The starting design is a 72-residue minibinder that lays its second and third helices against a GNAT family acetyltransferase from Halobacteriales. All the structures and binding outcomes here come from computation, not from measurement.

Target sequence: MIRPLTEADRPAIETLQEHLTYADPSLVEAAVDGPFVGRLAVDEGMPAGYAIAFPGTTATLSELVVGPSFRRRGCASALVDAVDTAIAADGIAAVTPVENEAARSLYLDLGFEPDERLPEFYADGTDGLRFLRVE

Starting design: YKEELLAAKERIKKIILETYIKLGLSDAKYRVILQVATDFFDHAIDTEDEKYSAEQFFVGGKLIIQNFLNQQ

Co-folded model of the target and the binder:
């Protein structure tokens, strides 16, 4: 089940954020009671994952997390679809380091395609890769 | 309301430029932050939903910047 984030979900979201290298706890407030879009995946009454996105003509997927115990259940796909529906954008984009093979594989499985390589996007000089899913 | 969102957008664009200069962000990072923030405000202006205040969108713009900077 996918539903909007609530303030009560914050402890679960912060636990899930431990799986991200670059999680930003400050985004939760704007996703719960502000202009960002946040969705929680609940599986068997348990928080299984979440997504936070910035609305826009092309929306930006800021965070997408599925807990290790809940993977392979379609949670990531359902979360992206819910965010996409809520924003009604022309497309949805995400950026990941070019060396992050797991994230690149995940975005491809979710129907994103590579759109642009971003030279020296990260402070250590690492390039970013922008993925785009057109609606 | 639309004028308040336009003012917030311009304030965020100035902060992005100042951050680019002060921190020495790559051109790609600057361009992406600017585009994401611009799309965020333009979508709000086009929607004119008035569900959230212009101040909330300004705070959102600052959080977008912070989110991309945290990825450094």
């Amino acid at each position: 089940m996918i539903r909007p984030l609530t303030e009560a979900d914050r402890p679960a979201i912060e636990t899930l954020q431990e799986h991200l290298t670059y999680a930003d706890p400050s985004l939760v407030e704007a996703a719960v009671d502000g202009p960002f879009v946040g969705r929680l995946a609940v599986d068997e009454g348990m928080p299984a994952g979440y997504a936070i996105a910035f609305p826009g003509t092309t929306a930006t997927l800021s965070e997408l997390v599925v807990g290790p115990s809940f993977r392979r259940r379609g949670c990531a796909s359902a979360l992206v679809d819910a965010v996409d529906t809520a924003i009604a954008a022309d497309g949805i984009a995400a950026v990941t380091p070019v060396e992050n093979e797991a994230a690149r594989s995940l975005y491809l499985d979710l129907g994103f395609e590579p759109d642009e390589r971003l030279p020296e996007f990260y402070a250590d000089g690492t390039d970013g890769l922008r993925f785009l899913r057109v609606e | 309301y639309k004028e308040e969102l336009l003012a917030a957008k311009e304030r965020i664009k100035k902060i992005i430029l100042e951050t680019y200069i002060k921190l020495g962000l790559s051109d790609a990072k600057y361009r992406v932050i600017l585009q994401v923030a611009t799309d965020f405000f333009d979508h709000a202006i086009d929607t004119e939903d008035e569900k959230y205040s212009a101040e909330q969108f300004f705070v959102g713009g600052k959080l977008i910047i912070q989110n991309f900077l945290n990825q450094q």

Binder F40, Y52, F57, L63 and I64 gather around a nonpolar patch formed by target P35, F36, F54 and P55. Binder A28, K29, V32 and F68 meet a second patch around target L118 and F121, and binder V36 lies between the two on target T60. Polar links include a salt bridge from binder R31 to target E116 and a hydrogen bond from binder N67 to target S62. Each trial mutates the best design so far and is compared with it.

Q: In trial 1, can you tell me whether E18K improves or worsens predicted binding?

A: Neither; it looks neutral. Binder position 18 is in helix 1, and neither glutamate nor lysine keeps up any contact with the target. Reversing a charge away from the interface plausibly matters little. The starting design stays.

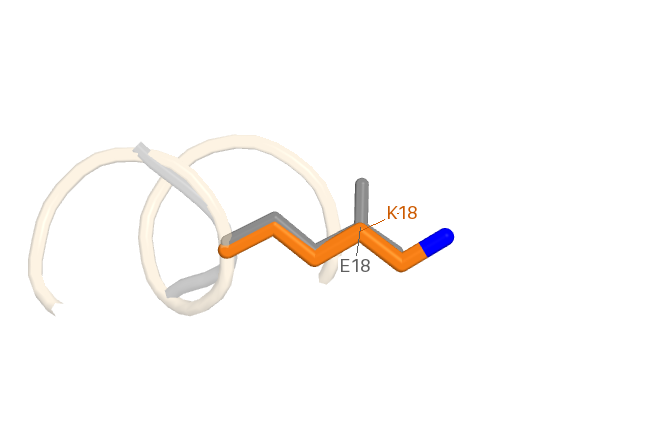
Binder mutation E18K, with no target residue near enough to draw; close-ups show the old side chain in gray, the new one in orange and target residues in blue. In every panel, a dashed line is a polar contact in that particular model; the discussion ignores those that don't recur across predictions.

Q: How would you characterise the effect of V36H in trial 2?

A: Unfavourable: predicted binding suffers, and the mutation is dropped. Binder V36, in helix 2, rests against target T60. Histidine keeps that contact and adds a hydrogen bond to it, while binder Q66 loses its bond to target S26. A larger, polar ring may fit poorly here, and a new hydrogen bond need not repay the cost of shedding water.

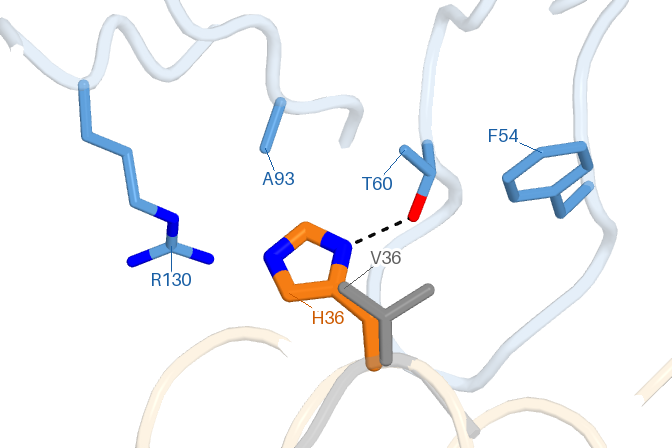
V36H beside target F54, T60, A93 and R130.

Q: What verdict would you give R31K with V32E in trial 3?

A: Neutral; predicted binding is flat, so neither is kept. In helix 2, lysine gives up the salt bridge that binder R31 makes with target E116. Next door, glutamate loses valine's contact with target L118, still reaches target F121, and pairs with target R130. The new salt bridge may offset the losses.

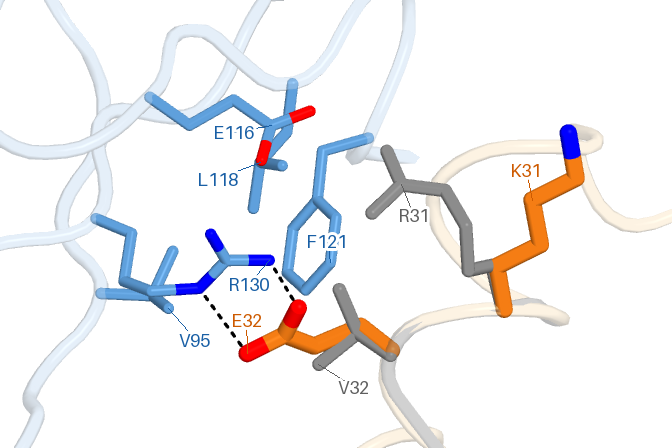
R31K and V32E with target V95, E116, L118, F121 and R130.

Q: Do F40E and N67D together improve or worsen predicted binding in trial 4?

A: They worsen it, and both are discarded. Binder F40, in helix 2, covers target P35, F36 and P55; glutamate loses P35 and puts a charge against the remaining nonpolar surface. In helix 3, aspartate preserves binder N67's contacts with target L27, F54 and S62, but sits near the like charge of target E63. Either could be costly, even though binder D39 gains hydrogen bonds to target T57.

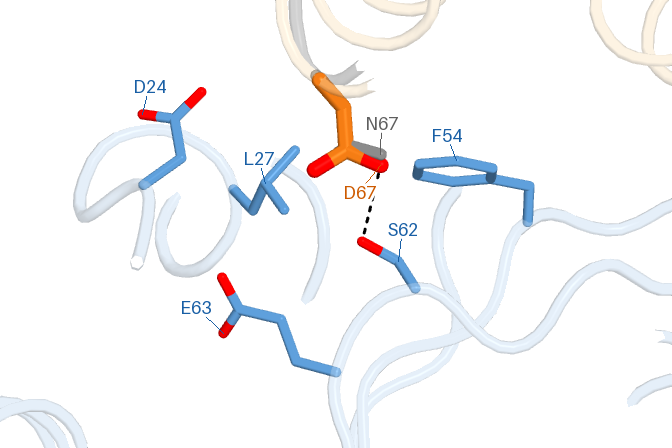
N67D among target D24, L27, F54, S62 and E63.

Q: How would you characterise S26T with V36I in trial 5?

A: Neutral: predicted binding is essentially unaltered, and the pair is set aside. In the loop before helix 2, threonine keeps binder S26's hydrogen bond to the backbone of target E120 and adds another to that of target F121. Isoleucine meets target T60 as valine does. Both mutations preserve the original chemistry, which may be why they are tolerated.

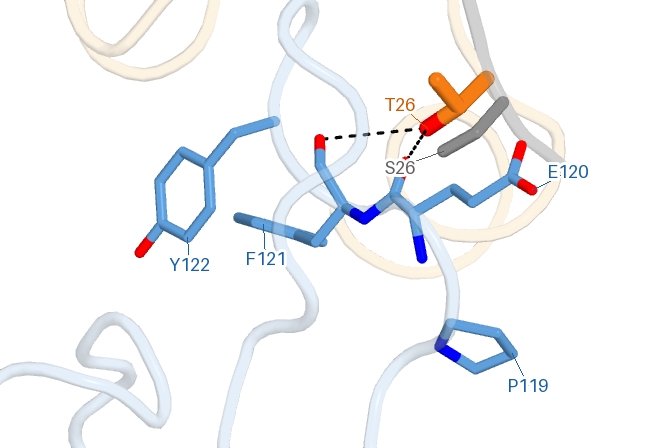
S26T beside target P119, E120, F121 and Y122.

Q: What is your verdict on V32M with N70H in trial 6?

A: Neutral; modelled binding holds level, and neither goes forward. Methionine, nonpolar like binder V32, meets the same target L118 and F121. At the end of helix 3, histidine exchanges binder N70's hydrogen bond to target D24 for contact with target Y22. Binder Q66 again loses its bond to target S26, so that loss need not mean a poorer design.

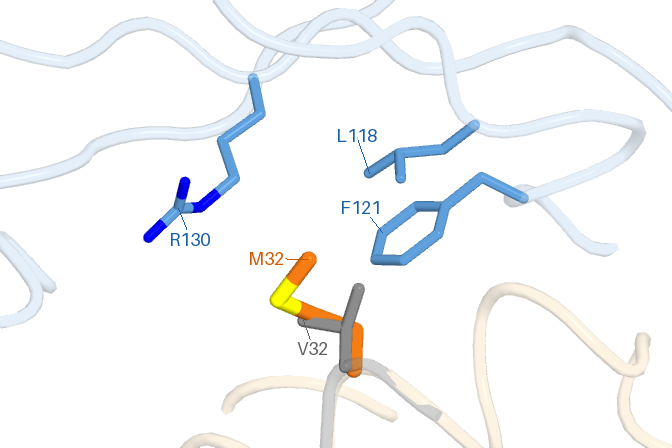
V32M near target L118, F121 and R130.

Q: In trial 7, can you tell me whether Y52Q with N70W improves or worsens predicted binding?

A: Neither, so the starting design stands. In the loop before helix 3, glutamine stays against target G34 and P35 but lacks binder Y52's hydrogen bond to the G34 backbone. Tryptophan spreads across target Y22 through P25 and bonds to the backbone of target A23 in place of D24. Gain and loss may cancel, or both may be small.

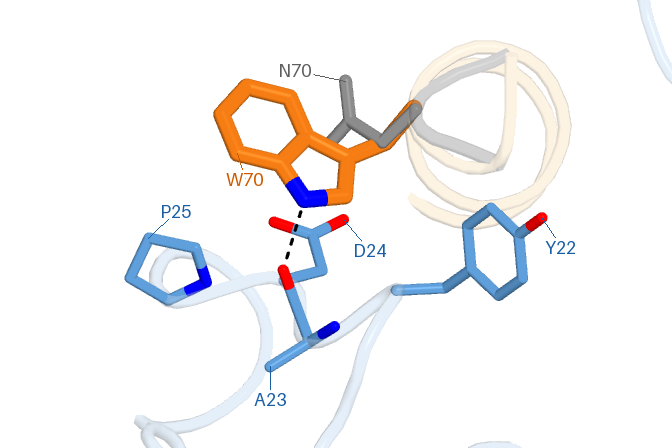
N70W along target Y22, A23, D24 and P25.

Q: How would you characterise the effect of K29D with Q56H in trial 8?

A: Unfavourable: computed binding suffers, and both are dropped. Binder K29, in helix 2, lies against target F121, as does its replacement. Aspartate, however, offers less hydrocarbon to that ring and brings negative charge toward a loop carrying target E120. In helix 3, binder Q56 only grazes target D33, G34 and P35, and histidine grazes just P35. Position 29 is a reasonable suspect, but the pair cannot be separated.

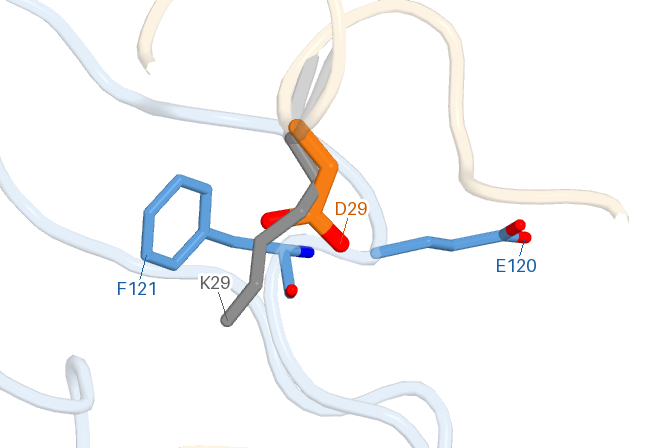
K29D beside target E120 and F121.

Q: What verdict would you give F57I in trial 9?

A: Neutral; predicted binding is flat, and the mutation is not retained. Phenylalanine and isoleucine at this helix 3 position both lean on target P35. The proline seems content with a nonpolar neighbour, aromatic or not.

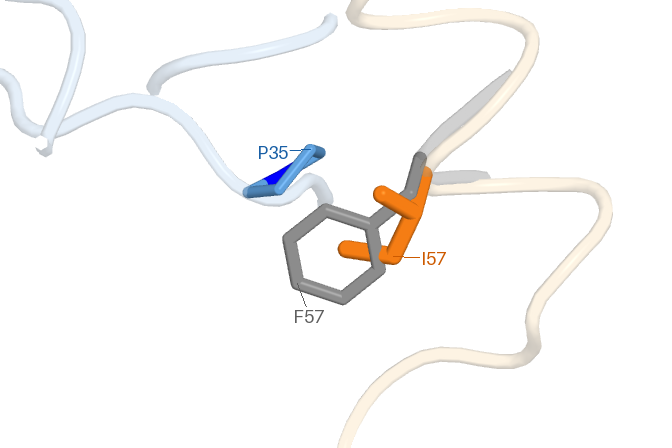
F57I against target P35.

Q: Does K29M with V36Y improve or worsen predicted binding in trial 10?

A: It worsens it, so neither is kept. Methionine still touches target F121 and tyrosine still touches target T60. Around them, hydrogen bonds rearrange, binder A28 loses contact with target P119, and binder S26 rests less closely against target E120. A ring at binder position 36 may crowd the interface, which would fit V36H too. Yet lysine's removal also accompanies the setback in trial 8, so either mutation could be responsible.

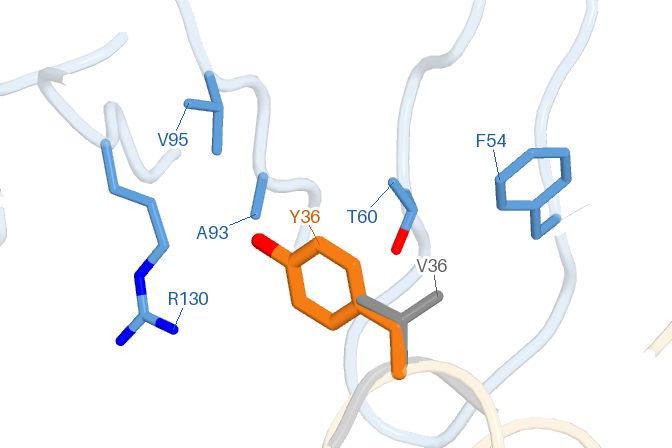
V36Y among target F54, T60, A93, V95 and R130.

Q: How would you characterise N70L in trial 11?

A: Neutral: expected binding is unaltered, and asparagine stays. Leucine lies against target D24 but cannot hydrogen-bond to it as binder N70 does. That bond appears to be worth little, perhaps because water competes for it at the edge of the interface.

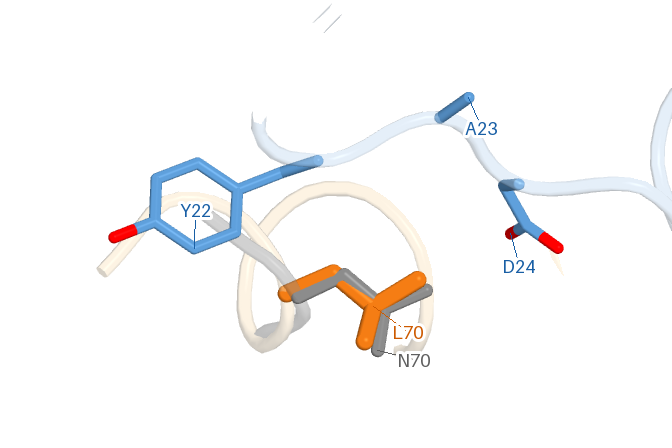
N70L near target Y22, A23 and D24.

Q: What verdict would you give L63V in trial 12?

A: Favourable; predicted binding goes up, and this becomes the best design so far. In helix 3, leucine touches target F36, whereas valine also meets target S26 and L27. Elsewhere binder V36 reaches target F54 and binder N70 reaches target Y22, although binder Q66 loses its hydrogen bond. The shorter side chain may let the helix settle closer in this design.

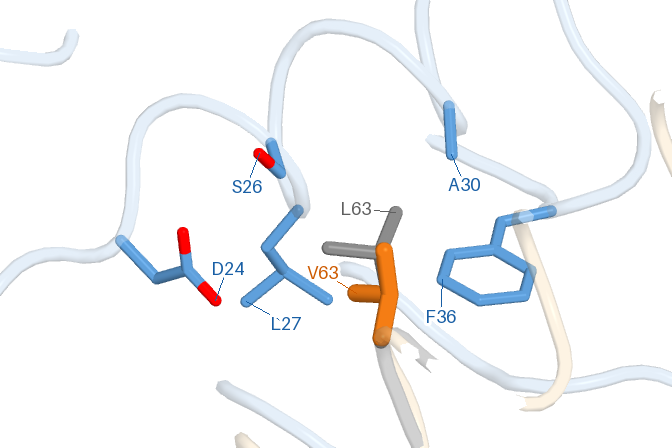
L63V among target D24, S26, L27, A30 and F36.

Q: In trial 13, can you tell me whether H43Y improves or worsens predicted binding?

A: Neither; it looks neutral, and only L63V is carried on. Binder H43, in helix 2, meets target P55 and G56. Tyrosine keeps both and extends to target I87, hydrogen-bonding to its backbone. The extra reach brings no evident benefit, possibly because it lies at the rim.

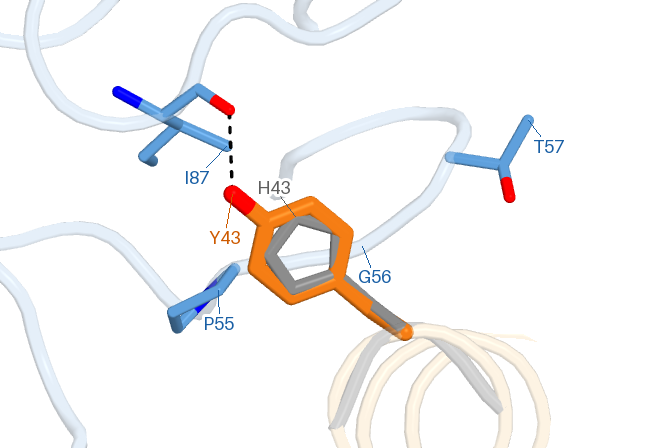
H43Y with target P55, G56, T57 and I87.

Q: How would you characterise Y1N with N70Q in trial 14?

A: Strongly favourable: predicted binding improves by a large margin, and both join L63V in the best design so far. Binder position 1 has no lasting target contact as tyrosine or asparagine. At binder position 70, asparagine touches target Y22, while glutamine merely brushes target D24. These contacts do not explain the gain, and neither mutation can be credited alone.

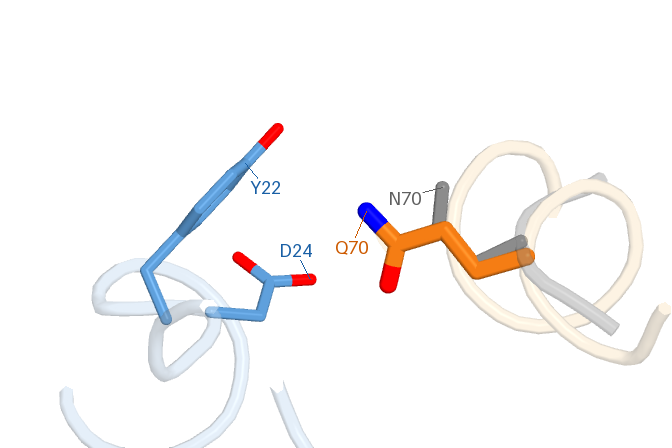
N70Q near target Y22 and D24.

Q: What is your verdict on the reversal V63L in trial 15?

A: Neutral; predicted binding is flat, so valine remains. Leucine keeps target F36 but gives up target S26 and L27. Meanwhile binder N67 picks up target L27, binder Q70 settles on target D24, and binder Q71 reaches target Y22, which may compensate. Valine's advantage in trial 12 therefore seems to depend on the rest of the binder.

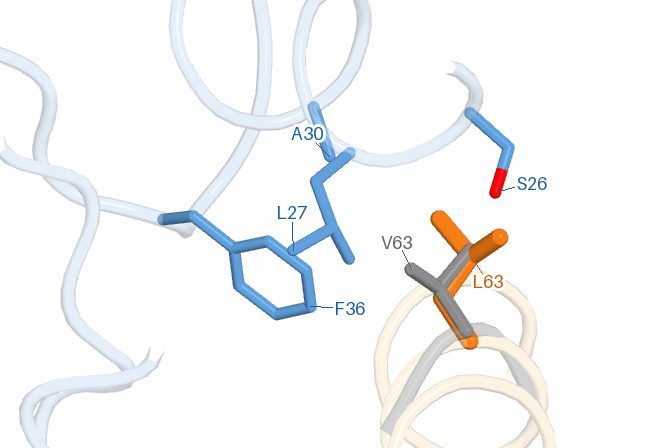
V63L beside target S26, L27, A30 and F36.

Q: Does H43N improve or worsen predicted binding in trial 16?

A: Neither, and histidine stays. The smaller asparagine touches target G56 just as binder H43 does. Taken with H43Y, this suggests a rim position that is relaxed about size.

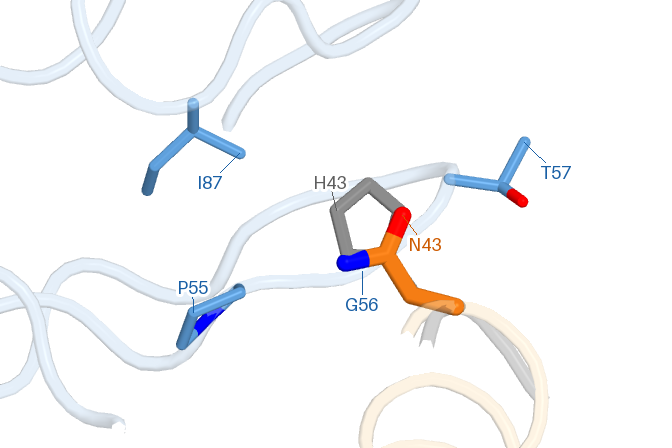
H43N near target P55, G56, T57 and I87.

Q: How would you characterise R31F with Q72I in trial 17?

A: Neutral: modelled binding is unaltered, and the pair is not adopted. Phenylalanine forfeits binder R31's salt bridge to target E116 and finds no regular partner. At the binder's tail, glutamine skims target Y122, A123 and D124, whereas isoleucine nestles against target P97 and Y122. Binder D39 also bonds to target T57. As in trial 3, the salt bridge seems dispensable when other contacts are gained.

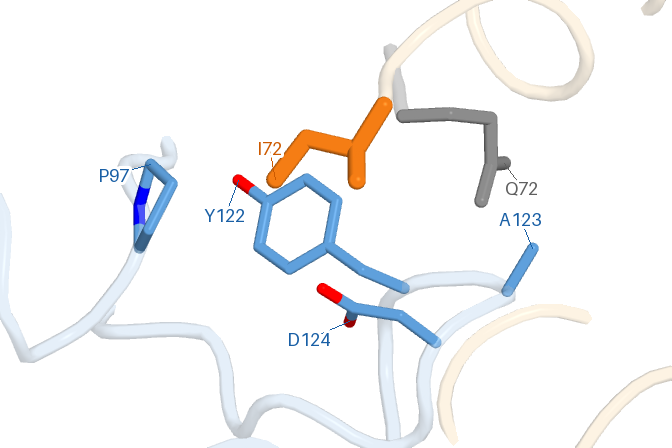
Q72I with target P97, Y122, A123 and D124.

The best design overall is that of trial 14, carrying Y1N, L63V and N70Q. It is predicted to bind far better than the start, with a confidently modelled interface.

Final design: NKEELLAAKERIKKIILETYIKLGLSDAKYRVILQVATDFFDHAIDTEDEKYSAEQFFVGGKVIIQNFLQQQ

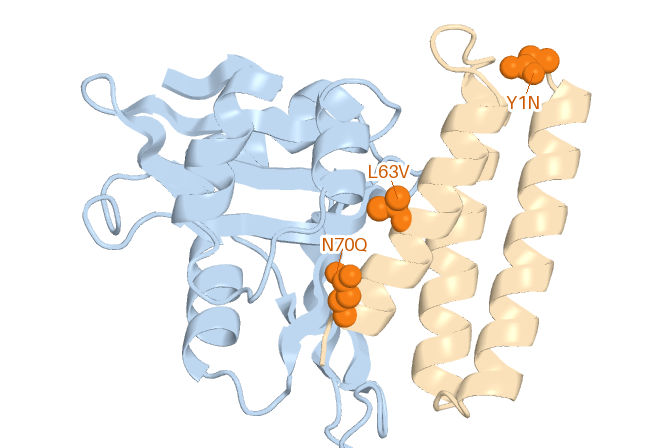
The whole final complex, with the target pale blue, the binder pale orange and side chains that differ from the start as orange spheres.

What, then, does this target want? The predictions favour nonpolar cover for target P35, F36 and F54, supplied by binder F40, F57, V63 and I64, with isoleucine acceptable at 57 and leucine at 63 in the final design. Binder A28, K29, V32 and F68 cover target L118 and F121. Between these patches, binder position 36 appears to want a compact aliphatic side chain such as valine or isoleucine. Uncharged polar groups at binder S26, Y52, Q56 and N67 supply hydrogen bonds, while positions 31 and 43 tolerate variety. Binder N1 and Q70 are best kept together, though their predicted benefit is unexplained.

The predictions argue against rings at binder position 36. Less firmly, since these mutations come in pairs, they argue against replacing binder K29 or placing acids at binder positions 40 and 67, by the nonpolar patch and target E63. An added hydrogen bond does not by itself signal better predicted binding.